# Fitting a helical minibinder to a Pseudomonas syringae transducer protein

A lone methionine stood out near one end of the site, a long helical surface on which small alanines lay among larger nonpolar and charged side chains. The target was a methyl-accepting transducer domain-containing protein from Pseudomonas syringae, possibly a single domain of it, and the binder was an 83-residue minibinder with two helices. None of these binders was made or assayed, so all structures and binding effects are predictions.

Target sequence: MRKLAGRTSTATKEITGVVRENRGLADQAATQVQCSRDQADRLLGLAEQAGTAMADIQRGARQVVGAIGKVTSDPD

Starting binder: SNSEEELKKAIAKLVKKPLEKVGSVIKRDEKTLKTISDLIESNEDADDDDLVEKLEKMEDELKKLIKKTKKIAKILKKILKEV

Predicted complex (target, then binder):
């Protein structure tokens, strides 16, 4: 009786421990997924800003070349 | 022409660290994905169907985030190629 009851209690305790550990790992993974979502959103914003800045630089350079061309080719 | 070159170098400096960060985020996400996949497998026969459903939703979202972050890497690499 006592020996069998002791083994049943130990098995119940081990199962409870595994369930709690799995829930803990799942909670940690959920936090990491949230962190990944936030990091991806920030990195996308940076990539878009860098792309816009590059386009602006290229557009500005073309406008300056065009303006210089107009000044040097104007008949006066 | 020298001014354009200096502005392009500034962009390259701004993009370099975000590109490194993208790489580390992908590696971390792949590790987290394996953890989630292992937890789903470990709990297939468990009575906690709510946990498995939650883990499967997380797995799907993380797969999408990895794809998104890889696309961000491509955008940053393209910008660096233009400078």
């Amino acid at each position: 009786m006592r020996k069998l009851a002791g083994r049943t209690s130990t098995a119940t305790k081990e199962i409870t421990g595994v369930v709690r550990e799995n829930r803990g790992l799942a909670d940690q993974a959920a936090t990491q997924v949230q962190c990944s979502r936030d990091q991806a959103d920030r990195l996308l914003g940076l990539a878009e800003q860098a792309g816009t800045a590059m386009a602006d630089i290229q557009r500005g350079a073309r406008q300056v070349v065009g303006a210089i061309g107009k000044v040097t080719s104007d008949p006066d | 022409s020298n001014s354009e070159e200096e502005l392009k170098k500034a962009i390259a400096k701004l993009v370099k660290k975000p590109l490194e960060k993208v790489g580390s985020v992908i590696k971390r996400d792949e590790k987290t994905l394996k953890t989630i996949s292992d937890l789903i497998e470990s709990n297939e026969d468990a009575d906690d169907d709510d946990l498995v459903e939650k883990l499967e939703k997380m797995e799907d979202e993380l797969k999408k985030l990895i794809k998104k972050t890889k696309k961000i890497a491509k955008i940053l690499k393209k910008i660096l190629k233009e400078v």

Each round applied mutations to the running best, initially the starting binder. Target residues are identified as such, and all other positions belong to the binder.

1. The first round changed K to R at position 54 and L to V at position 65, both in the second helix. K54 had no settled partner, while L65 rested against target S36 and R37. The predicted affinity declined from that of the running best. R54 formed a salt bridge with target D27 and V65 kept leucine's partners, but contacts with target A26, Q39 and A40 were lost elsewhere. The shorter valine, which favors helices less, may have seated the binder less well.

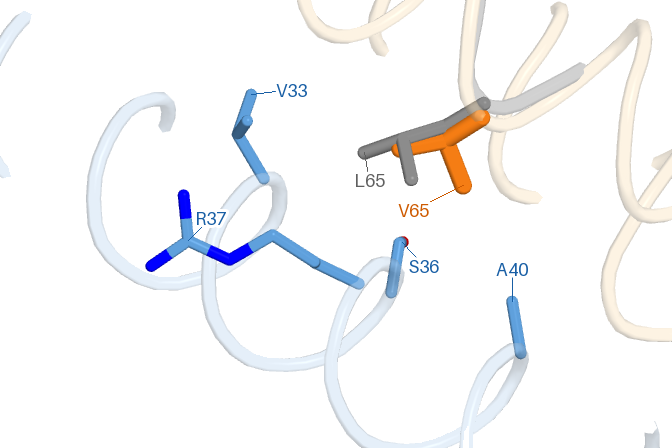
L to V at position 65, with the old side chain gray, the new one orange, and target V33, S36, R37 and A40 blue. Each close-up shows one of several predicted models, with close polar atoms joined by dashes; the description keeps to bonds found in a majority of the models.

2. This round changed L to I at position 62, which lay against target V33, and L to A at position 65, beside target S36 and R37. Set against the running best, the variant was predicted to be a far weaker binder. It could not be placed reliably on the target. Reshaping one leucine and truncating its neighbor probably hollowed out the middle of the interface.

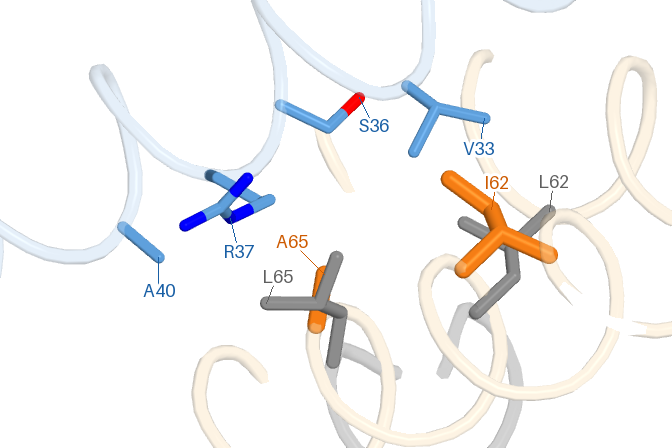
L to I at position 62 and L to A at position 65, with target V33, S36, R37 and A40.

3. The mutations were E to V at position 4, P to N at position 18 and K to R at position 54. In the first helix, E4 grazed target I57 and A61 and P18 lay on target L46; K54 had no regular contact. With these in place, the modelled binder appeared to underperform the running best. V4 grazed only target I57, N18 shifted to target L43, and R54 paired with target D27. L39 and I75 lost their contacts with target A26 and A47, respectively, but no clear cause emerged.

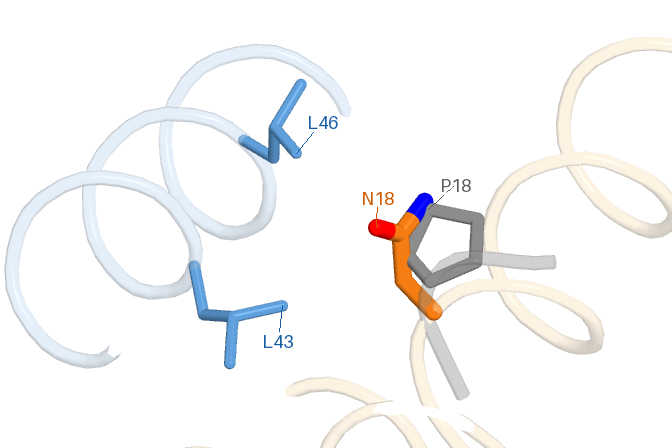
P to N at position 18, with target L43 and L46.

4. Next came L to Q at position 39, K to R at position 54 and L to R at position 62. L39, late in the first helix, nestled among target N22, L25 and A26; K54 was unengaged, and L62 met target V33. Computed affinity fell far below that of the running best. No dependable bound structure emerged. Polar groups are costly to bury, so replacing two interface leucines with them was the likely problem.

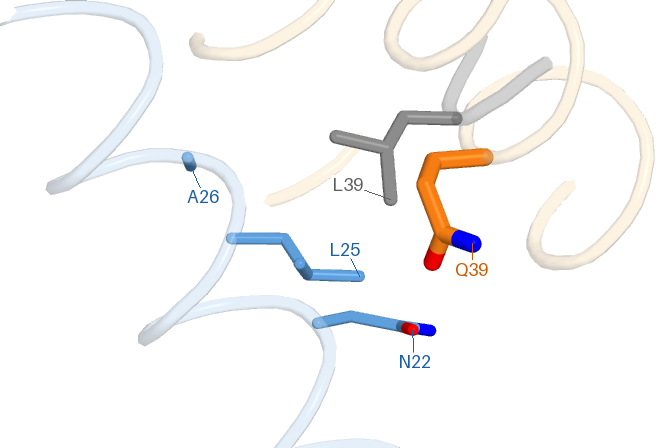
L to Q at position 39, with target N22, L25 and A26.

5. This round paired E to V at position 4 with I to T at position 79. E4 skimmed target I57 and A61, and I79, late in the second helix, covered target A50 and G51. The variant was predicted to bind about as well as the running best, which was retained. V4 remained marginal, and T79 touched target A50 and M54. Threonine shares isoleucine's branching and keeps a methyl group, which may have sufficed near the end of the interface.

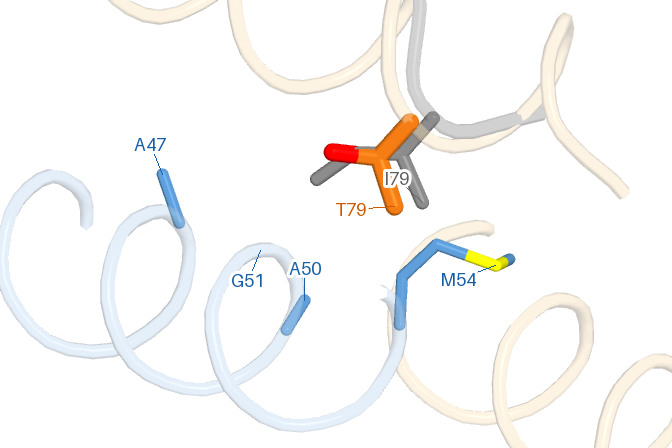
I to T at position 79, with target A47, A50, G51 and M54.

6. The mutations were P to L at position 18, D to S at position 48 and I to V at position 75. P18 touched target L46, D48 reached from the connecting loop to pair with target R23, and I75 covered target A47. So altered, the binder was expected to underperform the running best. L18 kept proline's partner, but S48 lost the salt bridge and V75 scarcely reached target A47. These losses plausibly outweighed a new bridge between K54 and target D27.

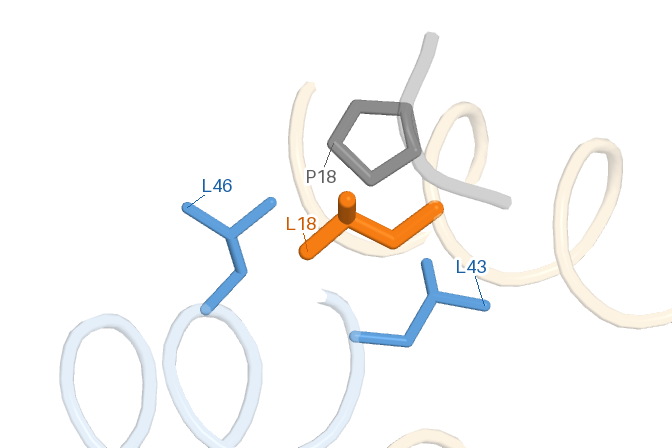
P to L at position 18, with target L43 and L46.

7. This round changed M to F at position 58 and V to A at position 83. M58 lay across target A29 and A30, while the terminal V83 brushed target M54. The prediction was a decline in affinity from the running best. A83 remained peripheral, F58 held only target A30, and T32 and L39 lost contacts nearby. A rigid ring may have propped the helices away from a surface that flexible methionine could follow.

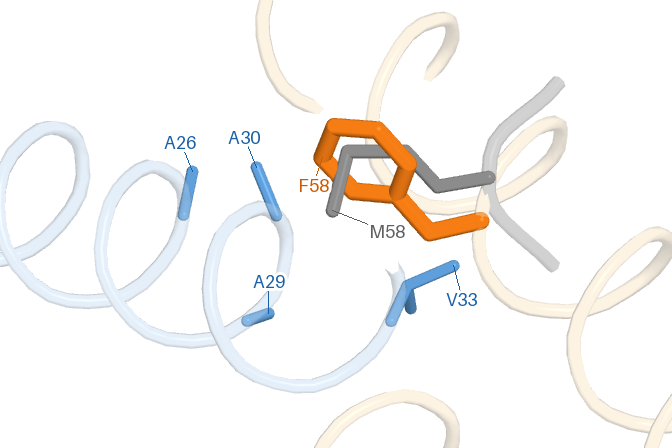
M to F at position 58, with target A26, A29, A30 and V33.

8. The first helix received V to A at position 15 and I to M at position 36. V15 just reached target A50, and I36 sat on target A29. Compared with the running best, the variant was a weaker binder in prediction. A15 made no lasting contact, and although M36 retained target A29, M58 lost it. I11 gained target A50 while L39 lost target A26. The longer methionine may have disturbed its neighbors, though the smaller alanine could also have contributed.

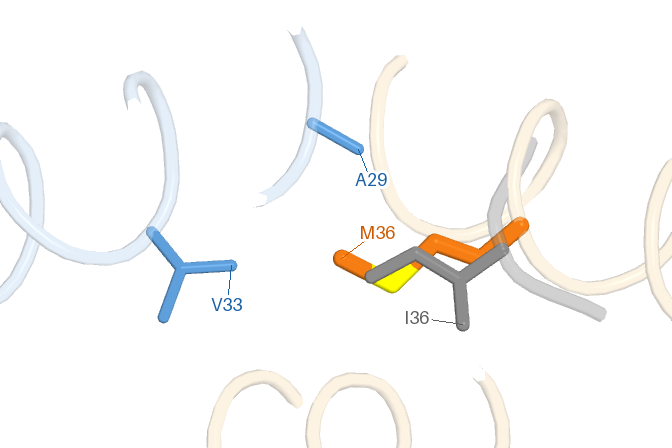
I to M at position 36, with target A29 and V33.

9. The second helix received L to K at position 55 and E to K at position 82. L55 lay on target A26, and E82 brushed target M54 and Q58. With both lysines in place, the modelled binder appeared to match the running best, and neither was kept. K55 loosened from target A26, whereas K82 settled against target M54. New contacts elsewhere, including L51 with target R23 and K54 with target D27, may have offset the lost packing.

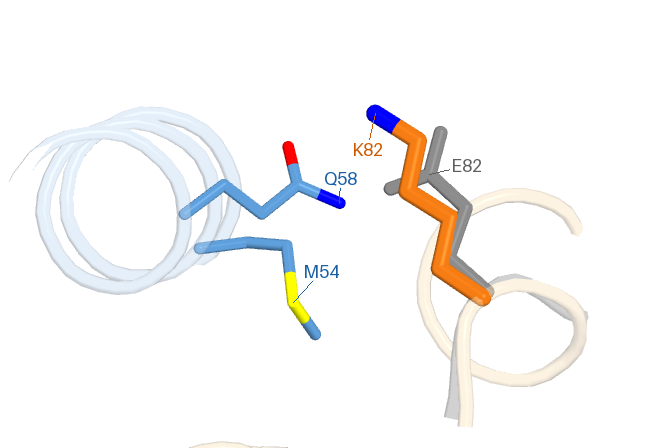
E to K at position 82, with target M54 and Q58.

10. This round changed K to R at position 21, which leaned on target L43, and L to E at position 39, among target N22, L25 and A26. Predicted affinity dropped steeply from the running best. The binding geometry was too uncertain to assign contacts. Lysine to arginine is conservative, so the likelier cause was a carboxylate placed against the target's leucine and alanine, which offered no compensating charge.

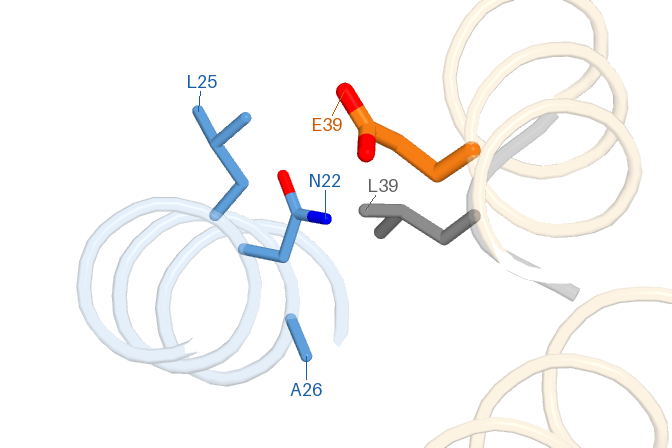
L to E at position 39, with target N22, L25 and A26.

11. The mutations were L to V at position 14, K to E at position 21 and T to L at position 69. L14 had no stable contact, K21 leaned on target L43, and T69 grazed target A40. The variant was predicted to be a stronger binder and became the running best, carrying all three mutations forward. V14 stayed unengaged. E21 kept target L43 and added a salt bridge to target R42 and a hydrogen bond to target Q39, while L69 closed onto target A40. Better charge pairing and fuller nonpolar packing probably helped, although their shares could not be separated.

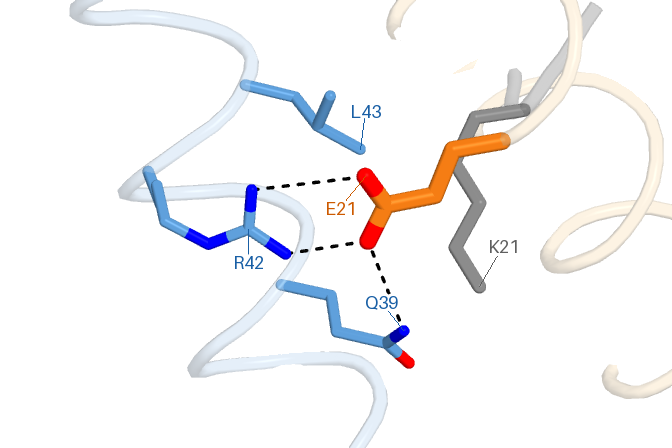
K to E at position 21, with target Q39, R42 and L43.

12. This round combined E to V at position 4 with I to M at position 75. E4 now rested on target I57 and A61, and I75 on target A47. With this pair in place, computed binding matched the running best, which stood. V4 kept the same partners, and M75 spread across target L44, A47 and E48. The wider reach brought no evident benefit, perhaps because ordering a flexible methionine has its own cost.

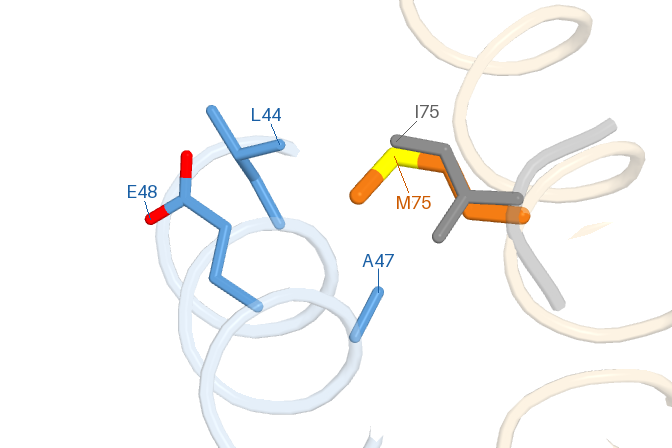
I to M at position 75, with target L44, A47 and E48.

13. Next came R to L at position 28 and L to G at position 39. R28 hydrogen-bonded to target Q32 and Q39, and L39 still met target N22, L25 and A26. The affinity prediction showed a large decline from the running best. No trustworthy arrangement of the complex was found. Leucine's side chain cannot form hydrogen bonds, and glycine both removes packing and destabilizes helices, so either mutation could have done harm.

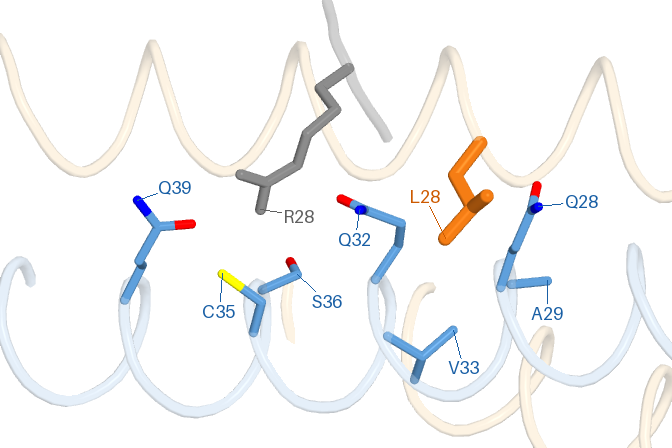
R to L at position 28, laid onto the earlier design's pose, with target residues including Q32, S36 and Q39.

14. The mutations were K to R at position 54, L to I at position 65 and I to T at position 79. K54 lacked a regular partner, L65 met target S36 and R37, and I79 covered target A50 and G51. Set against the running best, the variant was an equivalent binder in prediction and was not adopted. R54 touched target A26 and bridged to target D27, I65 kept leucine's partners, and T79 held only target A50. The new bridge may have balanced packing lost at positions 25, 39 and 79.

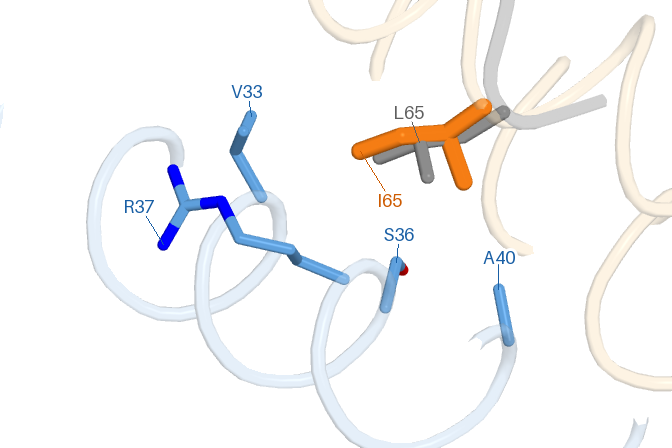
L to I at position 65, with target V33, S36, R37 and A40.

15. This round changed K to L at position 68 and L to A at position 76. K68 lay along target A40 and L44 and paired with target D41, while L76 covered target A47. With these mutations, the binder was predicted to fall short of the running best. L68 retained only target L44, and A76 lost touch with the target. Lysine had supplied both a nonpolar stem and a charged tip, so its loss, the gap at position 76, or both probably mattered.

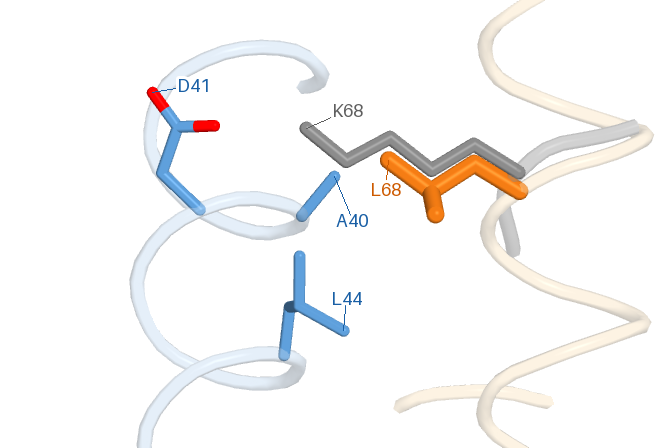
K to L at position 68, with target A40, D41 and L44.

16. The mutations were I to V at position 11, R to N at position 28 and E to L at position 82. I11 spanned target A53, M54 and I57, R28 bonded to target Q32 and Q39, and E82 touched target M54. Predicted affinity showed no real departure from the running best, which was kept. V11 and L82 both met target M54, and N28 retained the bond to target Q32. Neither N28 nor E21 bonded to target Q39, suggesting that those bonds were dispensable here.

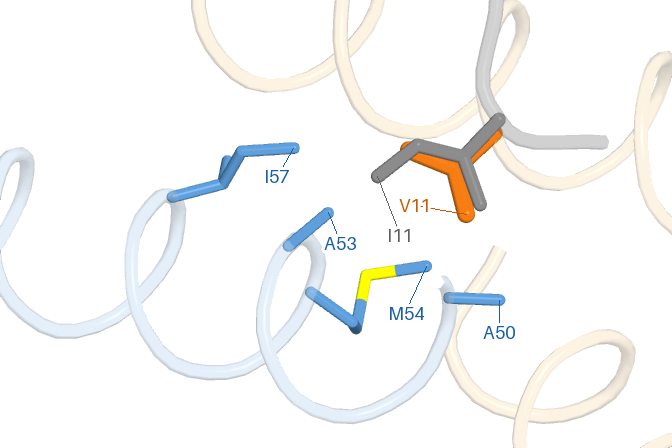
I to V at position 11, with target A50, A53, M54 and I57.

17. Opposite ends of the first helix received L to Q at position 7 and N to S at position 43. L7 rested on target I57, and N43 hydrogen-bonded to target N22. The variant was computed to bind more strongly than the running best and replaced it. Both new residues kept their predecessors' contacts. In addition, S42 bonded to target N22 and L51 settled against target N22 and R23, while M58 lost target A29. The smaller serine may have allowed a closer approach, but neither mutation was tried alone.

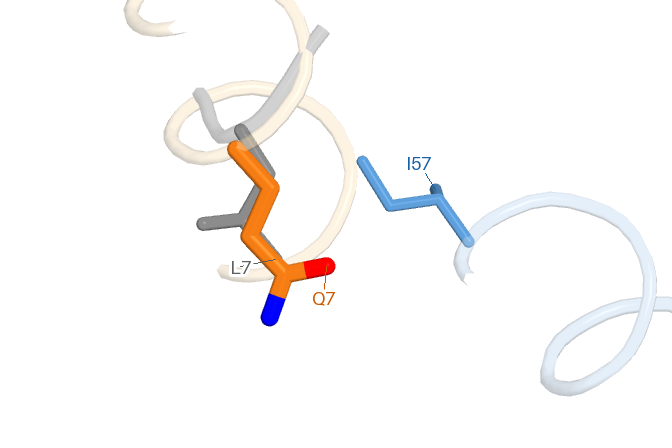
L to Q at position 7, with target I57.

18. This round changed E to V at position 4, I to V at position 11 and V to A at position 83. E4 touched target I57, I11 spanned target A53, M54 and I57, and V83 brushed target M54. With all three in place, the modelled binder appeared level with the running best, which stayed unchanged. V4 moved to target A61, V11 met target A50 and M54, and A83 remained marginal. This end of the interface seemed able to repack around smaller side chains.

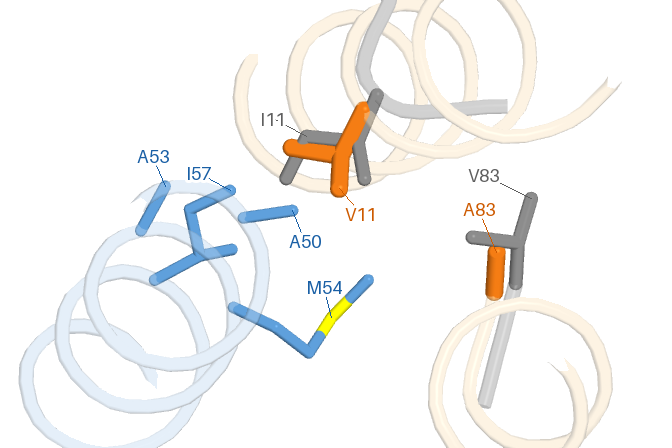
I to V at position 11 and V to A at position 83, with target A50, A53, M54 and I57.

19. The mutations were P to N at position 18, which lay on target L46, and L to I at position 65, against target S36 and R37. Expected affinity was about that of the running best, and the pair was not carried forward. N18 shifted to target L43 and I65 kept both partners, while E21 and V25 lost some contacts. Isoleucine preserves leucine's bulk, which may explain why it was tolerated.

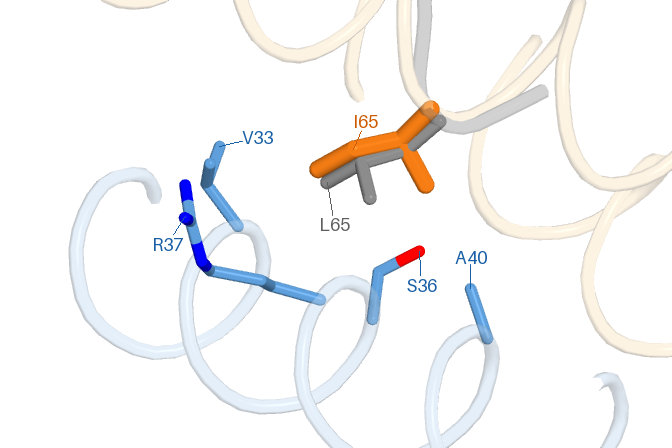
L to I at position 65, beside target V33, S36, R37 and A40.

The best design overall came from round 17 and was predicted to bind better than the starting binder. It carried V14, E21 and L69 from round 11, together with Q7 and S43.

Final binder: SNSEEEQKKAIAKVVKKPLEEVGSVIKRDEKTLKTISDLIESSEDADDDDLVEKLEKMEDELKKLIKKLKKIAKILKKILKEV

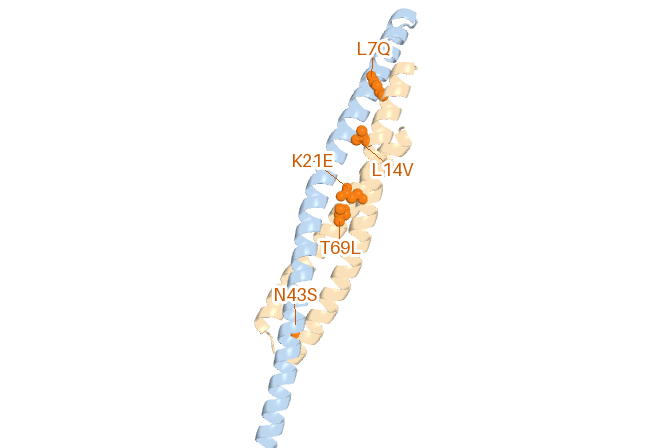
The whole final complex, with the target pale blue, the binder pale orange, and side chains that differ from the start as orange spheres.

The predictions favored a continuous strip of sizable nonpolar side chains against the target's alanine-rich face, including L39, M58, L62, L65, L69, I72, I75 and L76. Every variant that replaced L39 or L62 fared far worse, although each carried other mutations too. Leucine or isoleucine suited position 65, and isoleucine or methionine suited position 75.

Along the edges, the predictions favored complementary charges: E21 and D48 facing target R42 and R23, and K68 facing target D41. Serines at positions 42 and 43 supplied hydrogen bonds to target N22. Positions 11, 79 and 82, around target M54, were more forgiving. The changes to avoid, judging from variants with weaker predicted binding, were polar residues or glycine at position 39, an aromatic ring at position 58, shorter side chains at positions 65, 75 and 76, and removal of the charges at positions 48 and 68.